# Side-chain preferences of an antibody designed against Glossina Hsp10

The target is the mitochondrial 10 kDa heat shock protein (Hsp10) of Glossina: MAANAIKKVMPMLDRILVQRAEPMTATEGGIVLPESARSKMMQGTVIAVGPGARNHQNEHITPLIKKGDQVLLPGYGGTRVKMEDGKEYIIFRESDILAKYE

The starting binder is an antibody Fv: VH: QVQLVQSGAEVKKPGSSVKVSCKASGGSIANQLISWVRQAPGQGLEWMGGIFLLLGILNYAQKFQGRVTITADESTSTAYMELSSLRSEDTAVYYCARARLIIKKKSGTILQIFNIWGQGTTVTVSS VL: QSALTQPASVSASPGQSITISCTGTSSDIGRYGGVSWYQQHPGKAPKLLIFDVSKRPSGVSHRFSGSKSGNTASLTISGLQAEDEADYYCASDAGFFQAVFGTGTKVTVL

Numbering is sequential along each chain. Binder residues are marked VH or VL, and unmarked residues belong to the target. All structures and outcomes are computed predictions, which real binding may not follow.

The site centres on the target's C-terminal strand, where VH CDR3 pairs with the backbone of K100 and E102. VH CDR1 meets the short helix at S95 and D96, while VH CDR2 covers L98 and M41. Side chains from both binder chains surround the loop residue L64.

## VH R100L + L101D + S107Y

VH R100 forms a salt bridge with E94 and rests against L64, I65 and I97. VH L101 contacts A99 and pairs with the K100 backbone, while VH S107 grazes the loop around G29. Changing all three is predicted to impair binding severely, and no reliable pose emerges. A carboxylate beside nonpolar A99 is one plausible cause, although the edits cannot be separated.

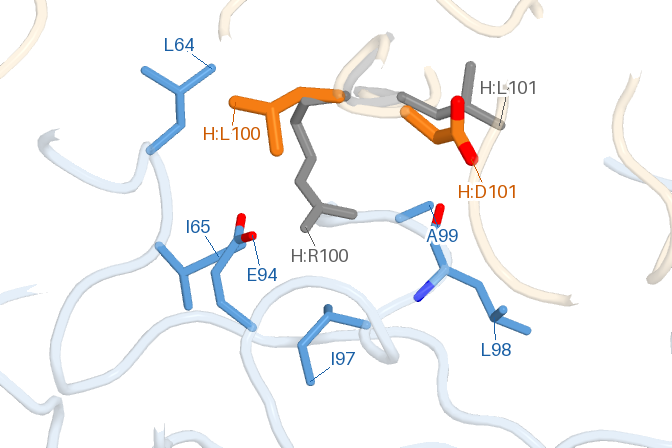
VH R100L + L101D overlaid on the earlier pose near L64, E94 and A99, with old side chains gray, new ones orange and target residues blue. The close-ups each come from a single predicted structure, whose polar contacts are dashed; the text goes by what most predictions agree on, which may be fewer bonds.

## VH G26D + G27K and VL S58I

The backbones of VH G26 and VH G27 hydrogen-bond to R93 and S95 respectively, and VL S58 touches T62. This variant is inferior by the score. VH D26 bonds to S95 and VL I58 keeps T62, but the pose shifts, VH K27 finds no steady partner and VH S28 loses its bond to D96. The added side chains may disturb the close approach of VH CDR1.

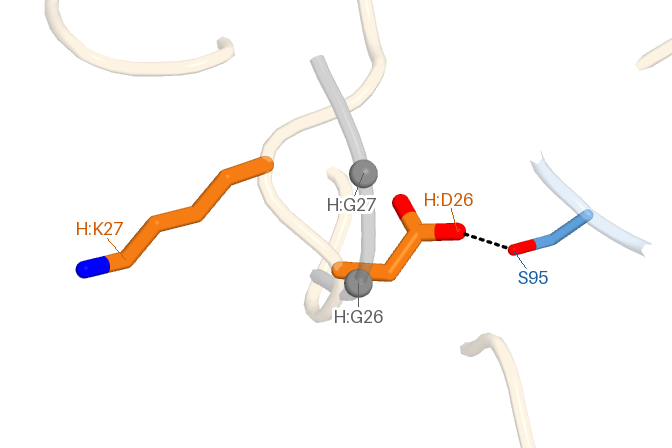
VH G26D + G27K near S95, with the old binder overlaid on the new pose.

## VH G27E + K106T and VL F51I

VH G27 and VH K106 make backbone hydrogen bonds to S95 and G29 respectively, while VL F51 lies against L64. By the score, the variant is far inferior, and its placement is uncertain. An acid near D96 or poorer cover for L64 could each contribute.

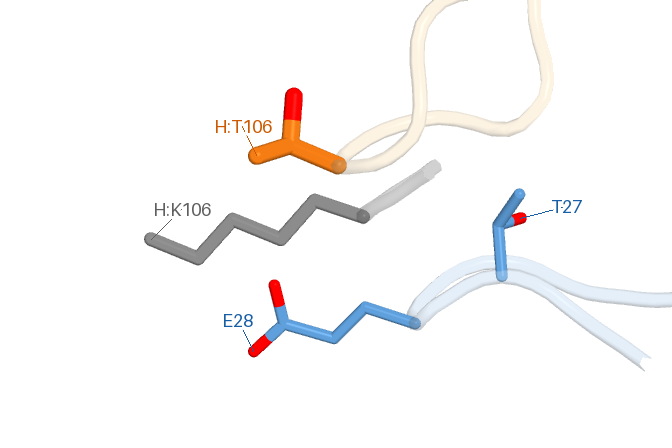
VH K106T beside T27 and E28.

## VH G26R + S107Y + N115Y

Before these edits, VH G26 bonds to R93, VH S107 skims the G29 loop and VH N115 contacts L64. The combination is predicted to impair binding greatly. With no dependable pose, repulsion from R93 and crowding at L64 remain conjectures.

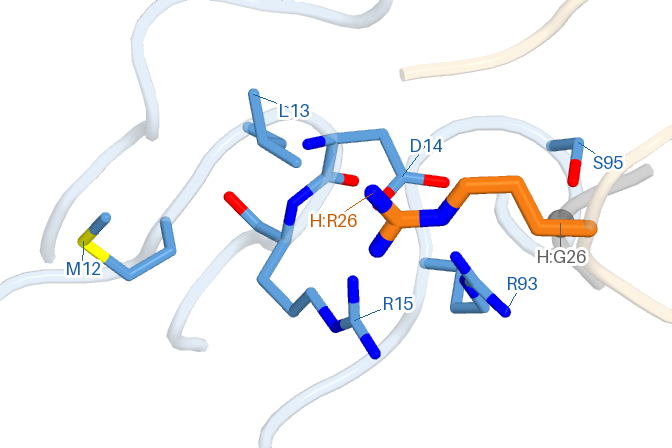
VH G26R overlaid on the earlier pose near D14, R15, R93 and S95.

## VH I102K

VH I102 lies within the pairing strand of CDR3, against E102. Lysine here is far inferior by the score. The complex cannot be placed with confidence, despite the apparent chance of a salt bridge. Branched isoleucine may support the extended backbone, and nearby K100 may repel a positive charge.

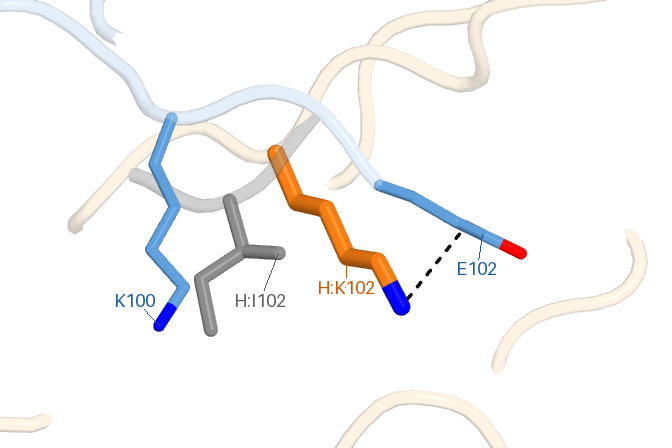
VH I102K beside K100 and E102.

## VH I103Q

VH I103 nestles against A99 and Y101 and pairs with the backbone of K100 and E102. Glutamine is predicted to impair binding sharply, leaving no convincing pose. Since it could in principle make the same backbone bonds, the result suggests that pairing also depends on a hydrophobic, strand-favoring side chain.

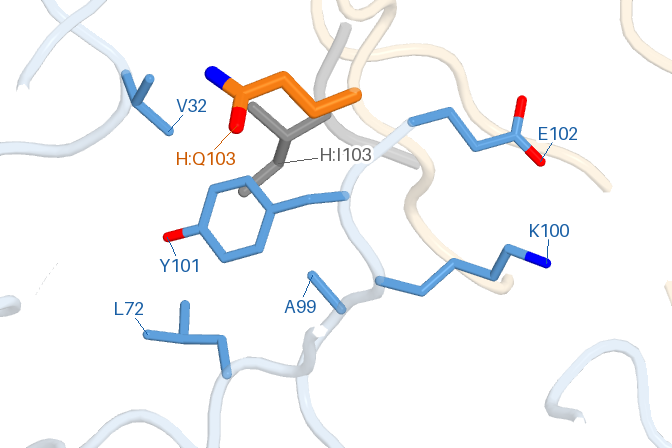
VH I103Q overlaid on the earlier pose near V32, L72, A99 and Y101.

## VH K105L

VH K105 contacts M24, Y101 and E102, and bonds to the E102 backbone. Leucine leaves the score essentially unchanged and is not kept. It preserves these contacts and adds a backbone bond to E28, so the positive charge appears dispensable.

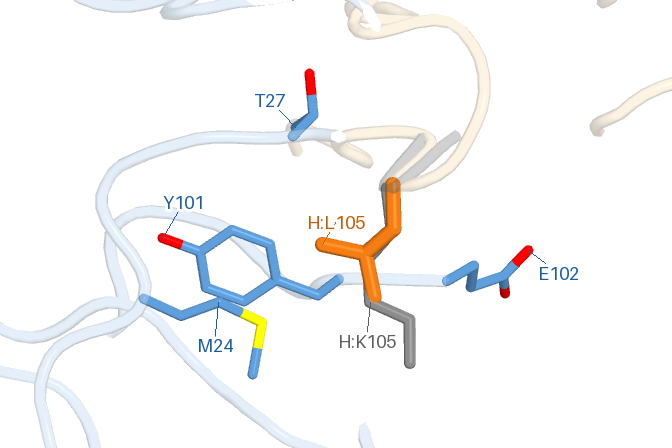
VH K105L among M24, T27, Y101 and E102.

## VH Q32L + L101V

VH Q32 rests on S95, and VH L101 on A99. Predicted binding is about the same with both replaced, and the starting design stays. Both contacts survive, as does the pairing with K100, suggesting that a smaller aliphatic residue suffices beside A99.

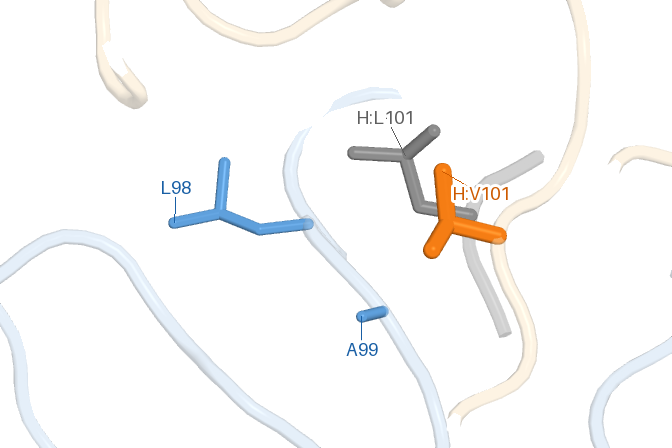
VH L101V beside L98 and A99.

## VL F96Y

VL F96, in CDR3, has no consistent contact with the target. Tyrosine is predicted to improve binding, giving a new best design so far. VL Y96 touches V32 and hydrogen-bonds to its backbone, although VH K106 loses its bond to G29. The added hydroxyl probably anchors the ring to this target loop in a way phenylalanine cannot.

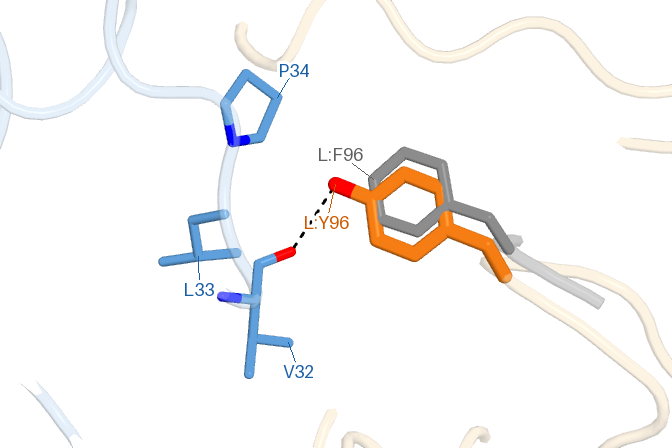
VL F96Y beside V32, L33 and P34.

## VH G26S + L101I + K105Y

In the design carrying VL Y96, VH G26 bonds to R93, VH L101 contacts A99, and VH K105 meets Y101 and E102. The variant is roughly level by the score and is set aside. VH S26 hydrogen-bonds to D14, R93 and S95, VH I101 keeps A99, and VH Y105 lies on M24 and Y101. Contacts lost between the VH N-terminus and R54, N55 and H56 may offset any gain.

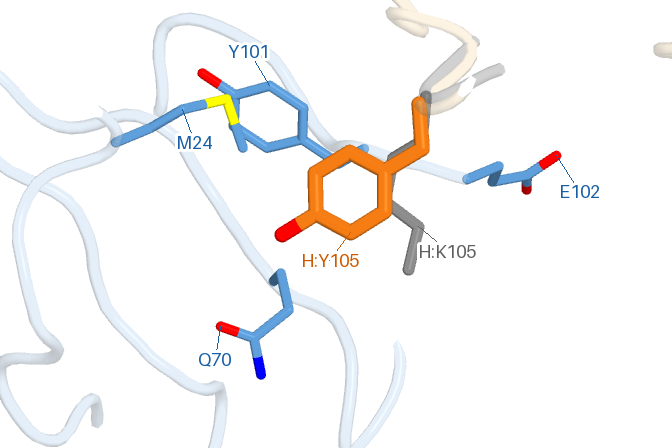
VH K105Y near M24, Q70, Y101 and E102.

## VH I102N + G108A + I110N

VH I102 contacts E102, whereas VH G108 and VH I110 only brush the loop around V32. These edits are predicted to impair binding heavily, and the pose becomes indeterminate. None is isolated, but this second unfavorable replacement of VH I102 fits a role for isoleucine in supporting the strand.

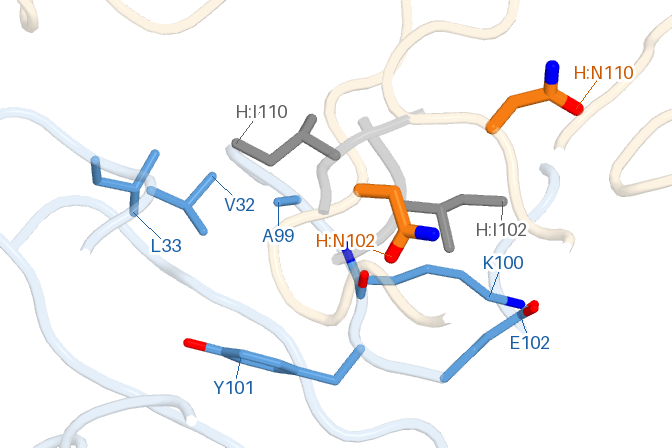
VH I102N + I110N overlaid on the earlier pose near V32, L33, K100 and E102.

## VH I57M and VL S58L

VH I57 has no lasting target contact, and the backbone of VL S58 bonds to T62. The pair of edits proves far inferior by the score. VH M57 remains unengaged, VL L58 scarcely reaches T62, and the VH N-terminus loses N55, H56 and I61. These peripheral changes do not readily explain so large a decline.

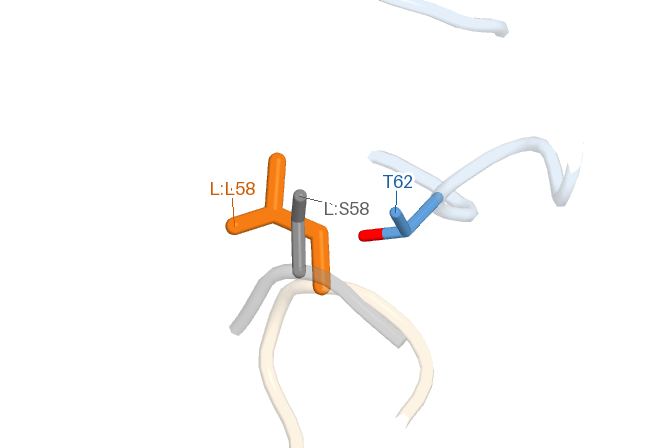
VL S58L beside T62.

## VH R98E + R100F

Both arginines form salt bridges with E94, and VH R100 also bonds to the backbone of E94 and I97 while contacting L64 and I65. Replacing them makes little difference to predicted binding, and the variant is not adopted. VH E98 hydrogen-bonds to S95, and VH F100 lies against L64, I65 and K100. These interactions may compensate for the missing salt bridges.

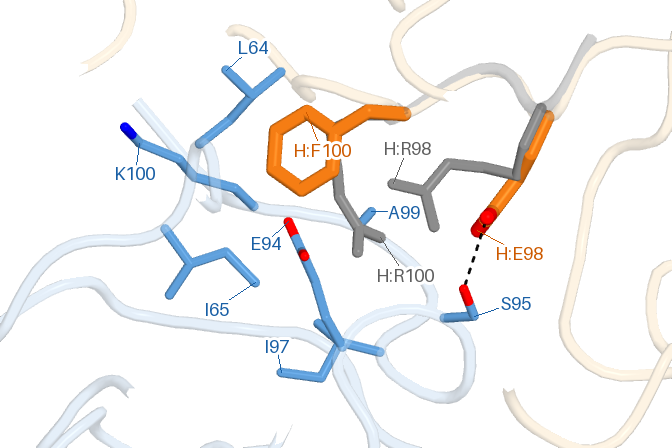
VH R98E + R100F near L64, I65, E94, S95 and K100.

## VH G26S + L54F

VH G26 offers a backbone bond to R93, and VH L54, in CDR2, touches L98. The variant is superior by the score, and both edits are carried forward. VH S26 bonds to D14, R93 and S95, while VH F54 reaches A37, K40, M41, P74 and Y76 as well as L98. The ring plausibly fills a largely nonpolar patch better than leucine, and serine suits its polar neighbors, but their separate shares are unknown.

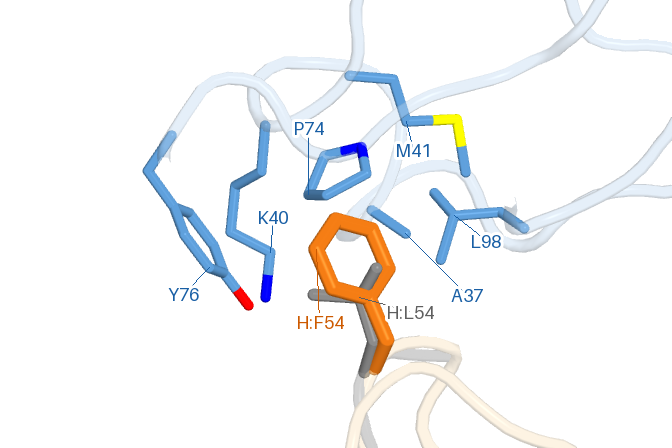
VH L54F among A37, K40, M41, P74, Y76 and L98.

## VH Q32L + F54Y

VH Q32 touches S95, and VH F54 occupies the patch around M41 and P74. Relative to the best design so far, the edits are predicted to impair binding. VH L32 keeps S95. VH Y54 bonds to the backbone of K40 and G75 but loses A37 and Y76, and VH S26 loses its side-chain hydrogen bonds. Because VH Q32L is tolerated in an earlier pair, the cost of accommodating a hydroxyl is a reasonable, though unproven, explanation.

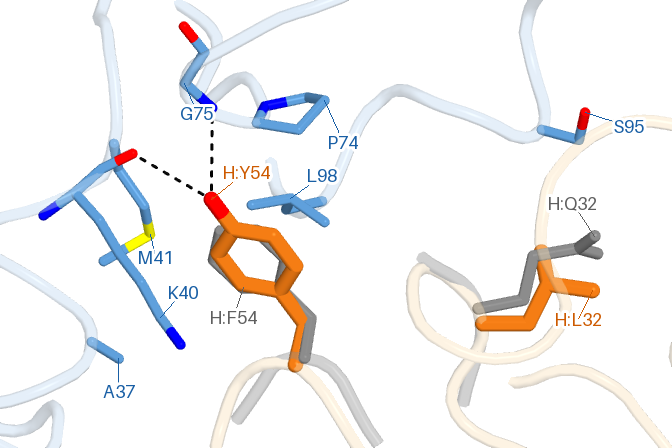
VH Q32L + F54Y near K40, M41, P74, G75 and S95.

## VH L101I + K105Y and VL D93V

VH L101 contacts A99, VH K105 lies against M24, Y101 and E102, and VL D93 has no regular target partner. This combination is superior by the score and becomes the best design so far. VH I101 preserves the strand contacts, while VH Y105 meets M24, T27 and E28 and makes backbone bonds to E28 and E102, perhaps tying loop and strand together. VL V93 makes no steady contact. Both VH edits appear earlier in a neutral variant, so the gain may depend on VH F54 or on an indirect effect of VL V93.

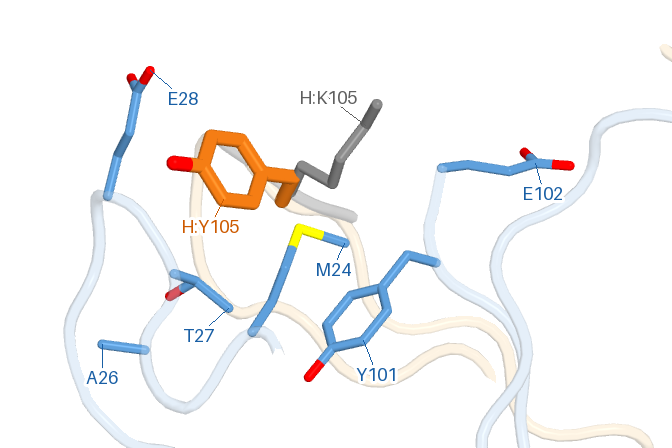
VH K105Y near M24, T27, E28 and E102.

## VH G27R

VH G27 bonds to S95 through its backbone. With arginine here, the design is inferior by the score. The new charge lies close to R93, and neighboring VH S26 and VH S28 lose hydrogen bonds to D14, S95 and D96. Repulsion may contribute, but variants with lysine or glutamate here also fare poorly, suggesting a need for glycine's small size or flexibility.

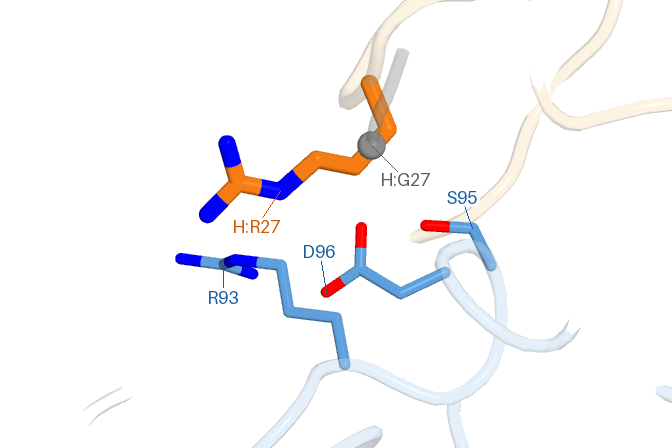
VH G27R beside R93, S95 and D96.

## The final design and the preferences of the site

The best design overall carries VH G26S + L54F + L101I + K105Y and VL D93V + F96Y. It is far superior to the start by the score, and its interface is predicted with confidence.

Its sequence is: VH: QVQLVQSGAEVKKPGSSVKVSCKASSGSIANQLISWVRQAPGQGLEWMGGIFLFLGILNYAQKFQGRVTITADESTSTAYMELSSLRSEDTAVYYCARARIIIKYKSGTILQIFNIWGQGTTVTVSS VL: QSALTQPASVSASPGQSITISCTGTSSDIGRYGGVSWYQQHPGKAPKLLIFDVSKRPSGVSHRFSGSKSGNTASLTISGLQAEDEADYYCASVAGYFQAVFGTGTKVTVL

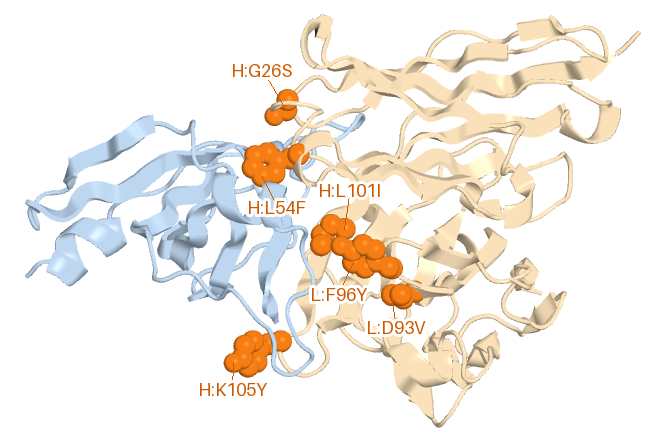
The final complex, with the target pale blue, the binder pale orange and side chains that differ from the start as orange spheres.

The predictions favor a VH CDR3 strand paired with K100 and E102, with isoleucine at VH 102 and VH 103 and an aliphatic residue at VH 101. VH 105 needs no charge and accepts leucine or tyrosine against M24. L64 stays enclosed by residues including VH R100, VH N115 and VL F51, although the arginines facing E94 can be exchanged together for glutamate at VH 98 and phenylalanine at VH 100.

Around this core, the favored design places tyrosine at VL 96 to reach the V32 backbone, phenylalanine at VH 54 against M41 and P74, and a small polar serine at VH 26 beside glycine at VH 27. The predictions disfavor charged or polar replacements at VH 102 and VH 103, and long charged side chains at VH 27. On the less direct evidence of combined edits, they also weigh against charge at VH 26 or VH 101, tyrosine at VH 54 or VH 107, and bulky aliphatic residues at VL 58.